Designing a minibinder against a bacterial PhnB-like protein

A tryptophan, set on a strand beside a largely helical surface, is the landmark of this site on a bacterial PhnB-like domain-containing protein. The binder is a helical miniprotein of 88 residues.

Target sequence: MIQQKITPCLWVEKDAKSVAEYYLSIFKDGKLKDYRLFTKMPKDGNPDSDDLSGEFETAVMDLAGVEFSILAAGPLFKFNEAISLVINCKDQAEVDYYWDALTTNGGEEGPCGWCKDKYGLSWQVVPTEYFDLIHNSDPVISRKAMMNTFKQKKLIISELK

Starting binder: MSKKEERKELLDVLARALMNIVMGYRLKVERTGDTDDADDFEELLEETADAFVEAVVRQFDDDDDDDVDERLERLPQLIRRLAKYLTN

All structures and effects on binding here are computed predictions, not measurements.

The binder's first helix crosses that tryptophan, target W114, along with target F131 and H135. Its second helix meets target P139, R143 and M147, and both reach target F150. Each round makes several swaps in the incumbent, the best binder so far.

Round 1 swaps K to A at position 8, L to M at 18, N to L at 20 and V to A at 53. The set is expected to weaken the complex greatly. No reliable pose emerges, so only the old contacts offer clues. The alanines trim side chains that touched target H135 and the P139, S142 and R143 patch, while leucine cannot keep the hydrogen bond to target W114.

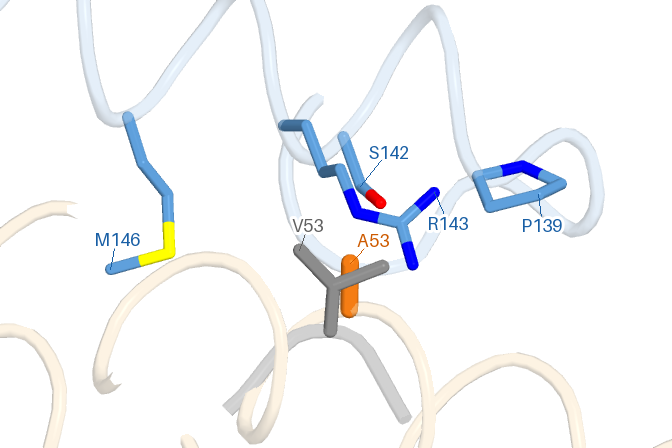
V to A at position 53 near target P139, S142, R143 and M146, with the old side chain gray, the new one orange and target residues blue. Only one of the repeated predictions is pictured each time, with dashes for its possible hydrogen bonds; the text follows the consensus of the predictions, so the two can differ.

Round 2 tries L to F at position 18, L to I at 27, R to Q at 31 and F to L at 60. This sequence is predicted to bind far more loosely, and its placement is uncertain. Glutamine gives up the charge that paired with target E81. The other swaps reshape side chains that met target F150, E81 and S137, so the blame cannot be assigned.

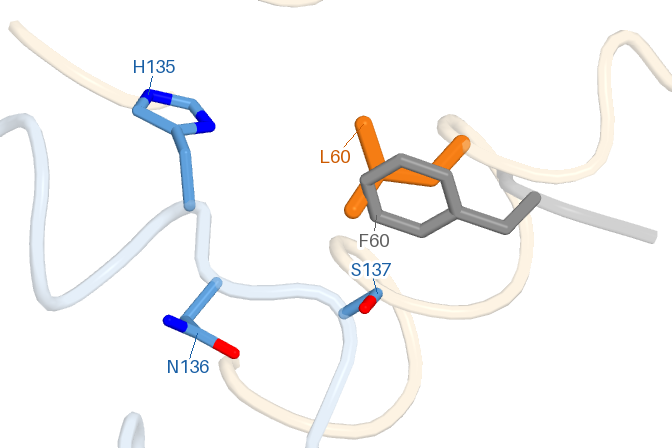
F to L at position 60, beside target H135, N136 and S137.

In round 3, K to R at position 8, L to F at 45, E to Y at 46 and V to A at 57 are predicted to weaken binding sharply. The binder has no dependable pose. New rings might crowd target M147 and F150, and alanine offers target P139 less surface than valine did.

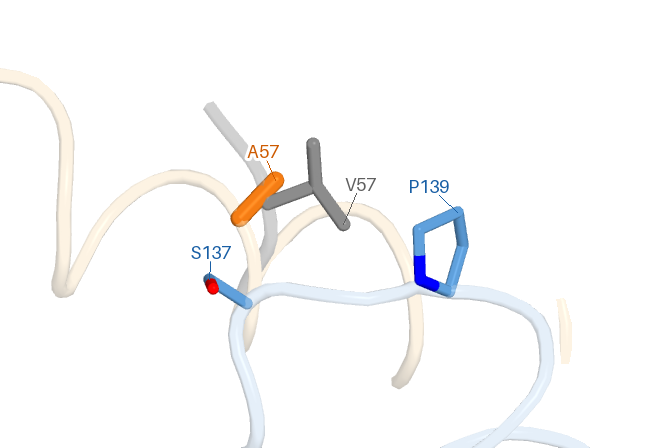
V to A at position 57, overlaid on the earlier design's pose, with target S137 and P139.

Round 4 brings N to R at position 20 and L to Y at 45, and the modelled complex weakens. Tyrosine lies against target M146, M147 and F150 and hydrogen-bonds to the M146 backbone. But arginine loses asparagine's bond to target W114, and binder D12, L18 and M19 each lose a contact. The losses along the first helix seem to outweigh the gains.

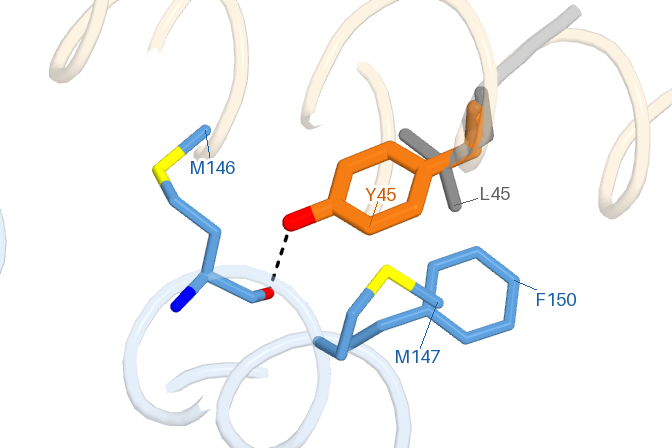
L to Y at position 45, with target M146, M147 and F150.

Round 5 makes K to N at position 8, R to E at 31 and V to L at 56. According to the prediction, the binder becomes worse at holding the target. Positions 8 and 56 still touch target H135, but the salt bridge from 31 to target E81 becomes a meeting of two negative charges, a plausible cause.

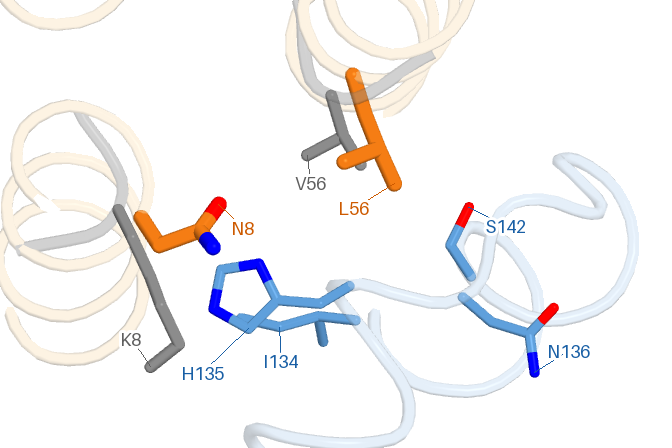
V to L at position 56 and K to N at 8, around target I134, H135, N136 and S142.

In round 6, D to I at position 12, M to I at 23 and L to A at 27 are expected to leave the complex much weaker. No trustworthy arrangement appears. Isoleucine cannot reproduce aspartate's hydrogen bond to target H135, and its branched shape may not follow flexible methionine across target P111, C112 and W114. Alanine also shortens the reach toward target E81.

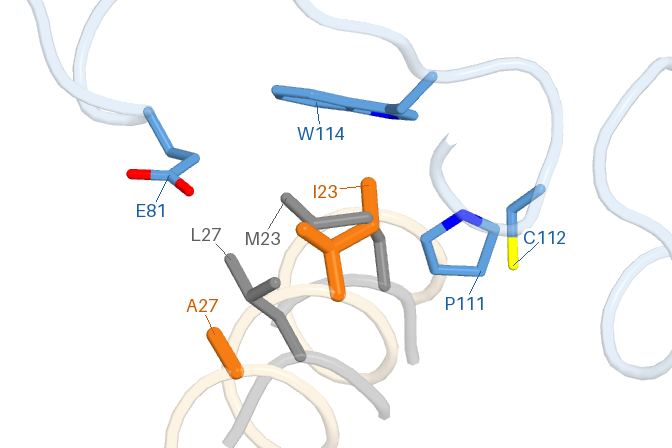
M to I at position 23 and L to A at 27, with target E81, P111, C112 and W114.

Round 7 carries L to A at position 11, N to D at 20 and L to I at 27, and is predicted to bind much more loosely. Alanine only grazes target H135, where leucine rested. Aspartate still hydrogen-bonds to target W114 but no longer lies against it, and isoleucine meets target P111 instead of E81. Thinner packing may explain the drop.

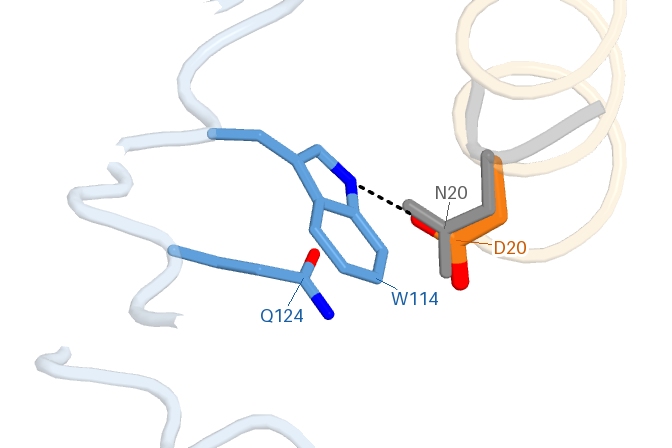
N to D at position 20, near target W114 and Q124.

In round 8, L to K at position 27, V to Q at 57 and P to E at 76 are predicted to strengthen binding. Lysine forms a salt bridge with target E108, where leucine merely leaned on target E81. Glutamine keeps valine's contact with target P139 and adds hydrogen bonds to the target backbone at N136 and S137. Position 76 makes no lasting contact. Polar side chains seem to suit these edges, and all three swaps enter the incumbent.

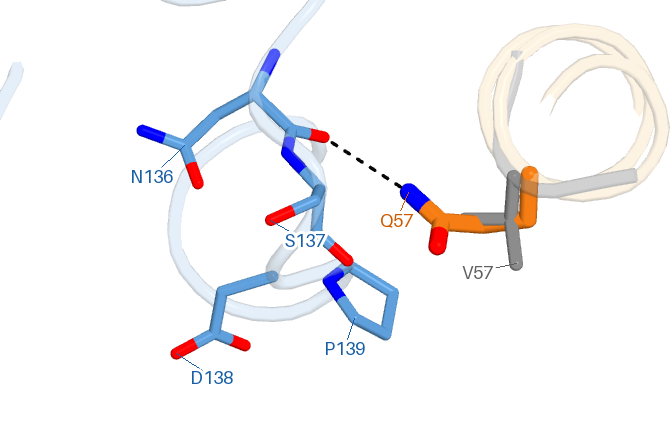
V to Q at position 57, along target N136, S137, D138 and P139.

Round 9 introduces M to I at position 23, L to I at 45 and Q to E at 57. The modelled complex weakens greatly, and no pose is convincing. Glutamate lacks the amide hydrogens that glutamine can donate to the target backbone. The isoleucines alter side chains that fitted against target P111, W114 and F150.

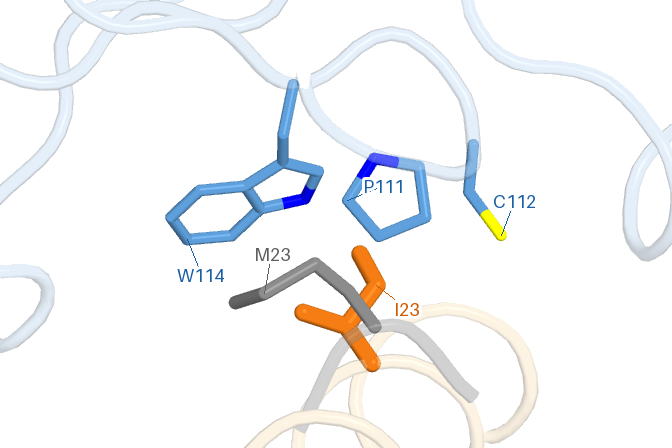
M to I at position 23, facing target P111, C112 and W114.

Round 10 makes R to F at position 26 and A to G at 49, and the prediction is a poorer hold on the target. Phenylalanine still touches target P111 but loses the hydrogen bond to the target F150 backbone. Glycine, which also tends to loosen helices, only brushes target M147, where alanine made contact. Either loss could matter.

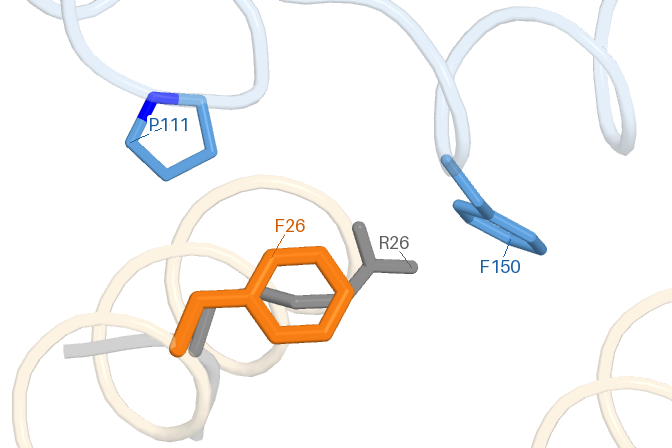
R to F at position 26, with target P111 and F150.

In round 11, K to R at position 8 and F to N at 60 are expected to strengthen the complex. Arginine stays against target H135 and adds a salt bridge to target D132. Asparagine trades phenylalanine's contacts with target N136 and S137 for a hydrogen bond to the H135 backbone, though binder Q57 loses its bond to target S137. Both swaps join the incumbent. The same arginine appeared in round 3, so a poor result for a group need not condemn each member.

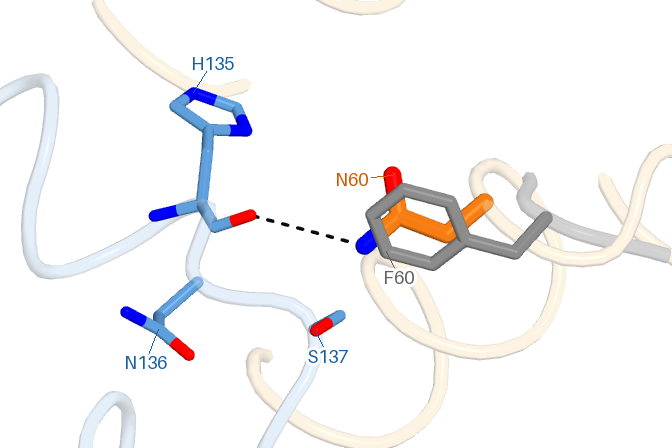
F to N at position 60, beside target H135, N136 and S137.

Round 12 combines R to M at position 16, R to K at 26, A to V at 49 and E to A at 70, and is predicted to bind more tightly. Where alanine reached only target M147, valine also touches target R143, M146 and F150. Methionine keeps the contact with target F131, lysine keeps the bond to the target F150 backbone, and position 70 has no stable contact. Binder K27 loses its bridge to target E108. Filling the mostly nonpolar patch at 49 is a likely explanation, though not isolated. All four swaps pass into the incumbent.

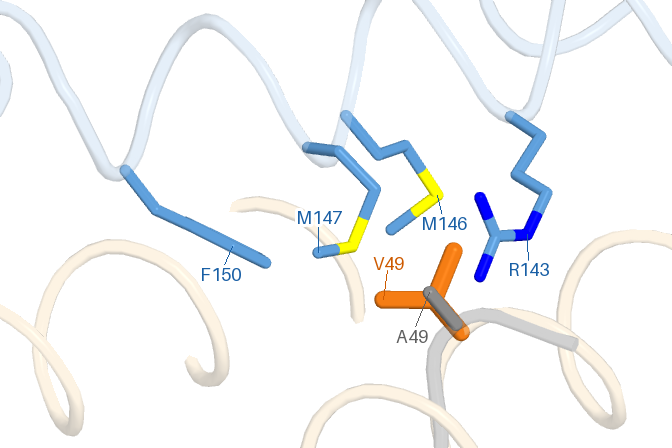
A to V at position 49, among target R143, M146, M147 and F150.

In round 13, R to H at position 8, D to V at 12 and V to Y at 22 are predicted to weaken binding severely. The pose is unresolved. Histidine probably forfeits the bridge to target D132, valine cannot hydrogen-bond to target H135, and tyrosine may be too large for the space by target C112 and F150.

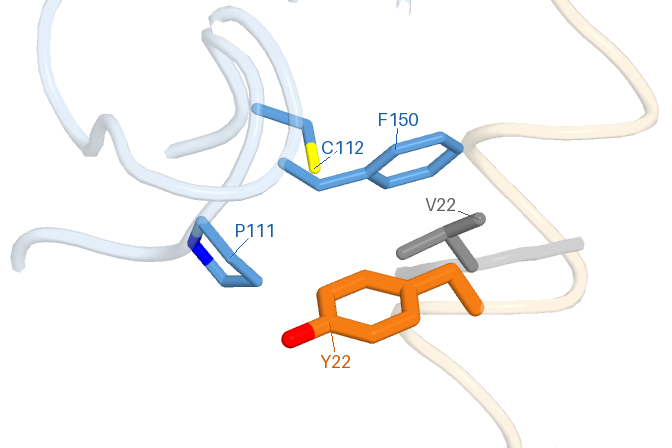
V to Y at position 22, with target P111, C112 and F150.

With round 14 come L to F at position 45, E to G at 46 and D to N at 50, and the modelled complex weakens. Phenylalanine touches target M147 as well as F150, but binder V49 loses its own contact with F150. Binder E46 and D50 both formed salt bridges with target R143, and only asparagine's hydrogen bond remains. Leaving that charge without its acidic partners is probably costly.

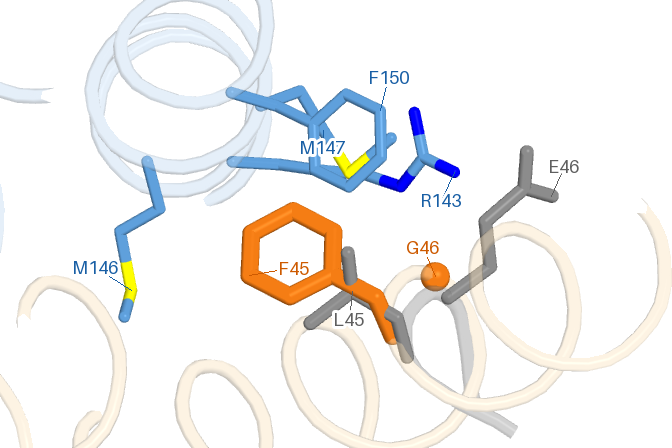
L to F at position 45 and E to G at 46, near target R143, M146, M147 and F150.

Round 15 makes A to E at position 15, V to N at 22 and M to Q at 23. The prediction is a far poorer hold, with no credible placement. Alanine sat just within reach of target Y130, I134 and M146, while valine and methionine together covered target P111, C112, W114 and F150. Burying polar groups there would likely shed water without compensating bonds.

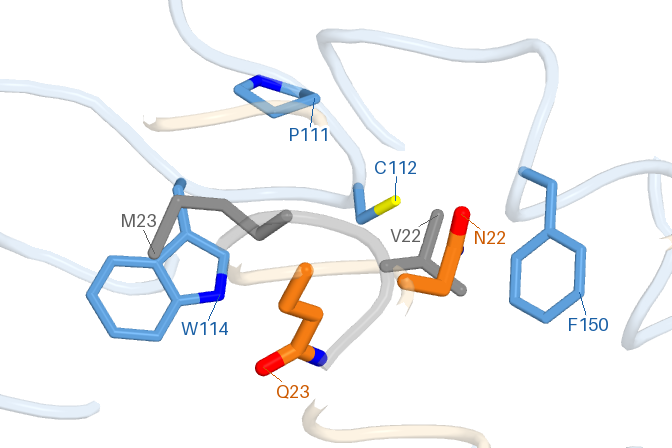
M to Q at position 23 and V to N at 22, with target P111, C112, W114 and F150.

In round 16, D to F at position 12, L to T at 18, E to L at 46 and V to P at 49 are expected to weaken the complex greatly. The binder's position is again uncertain. The swaps remove side chains that bonded to target H135 and R143, and proline may kink the second helix where valine fitted. Leucine at 18 made only glancing contact.

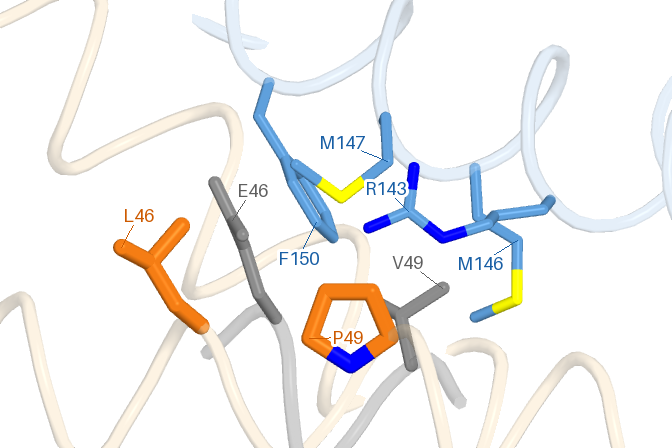
V to P at position 49 and E to L at 46, overlaid on the earlier design's pose, with target R143, M146, M147 and F150.

The best design is the incumbent from round 12, which includes the swaps of rounds 8 and 11. It is predicted to bind far better than the start, with a confidently modelled interface.

Final binder: MSKKEERRELLDVLAMALMNIVMGYKKKVERTGDTDDADDFEELLEETVDAFVEAVQRQNDDDDDDDVDARLERLEQLIRRLAKYLTN

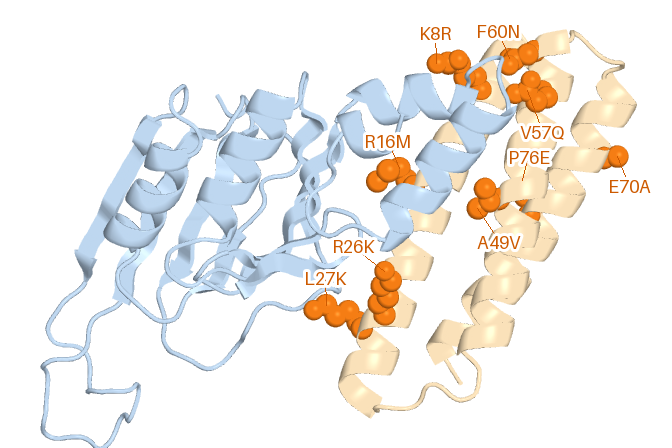
The whole final complex, with the target pale blue, the binder pale orange and side chains that differ from the start as orange spheres.

The predictions favor a nonpolar core with well-matched polar edges, although grouped swaps leave each position's share uncertain. In the core, binder M19, V22 and M23 cover the region around target C112, with N20 bonded to target W114. Binder L45, V49, F52 and V53 cover the stretch from target I134 to F150, while L11 and V56 rest on target H135.

At the edges, the predictions favor positive side chains at 8, facing target D132, and at 27 and 31, facing target E81, with acids at 46 and 50 for target R143. They also favor aspartate at 12 for target H135, and donors at 26, 57 and 60 for the target's backbone. They argue against an acid at 31, polar groups at 15, 22 and 23, isoleucine at 23, rings at 22 or 45, and glycine or proline at 49.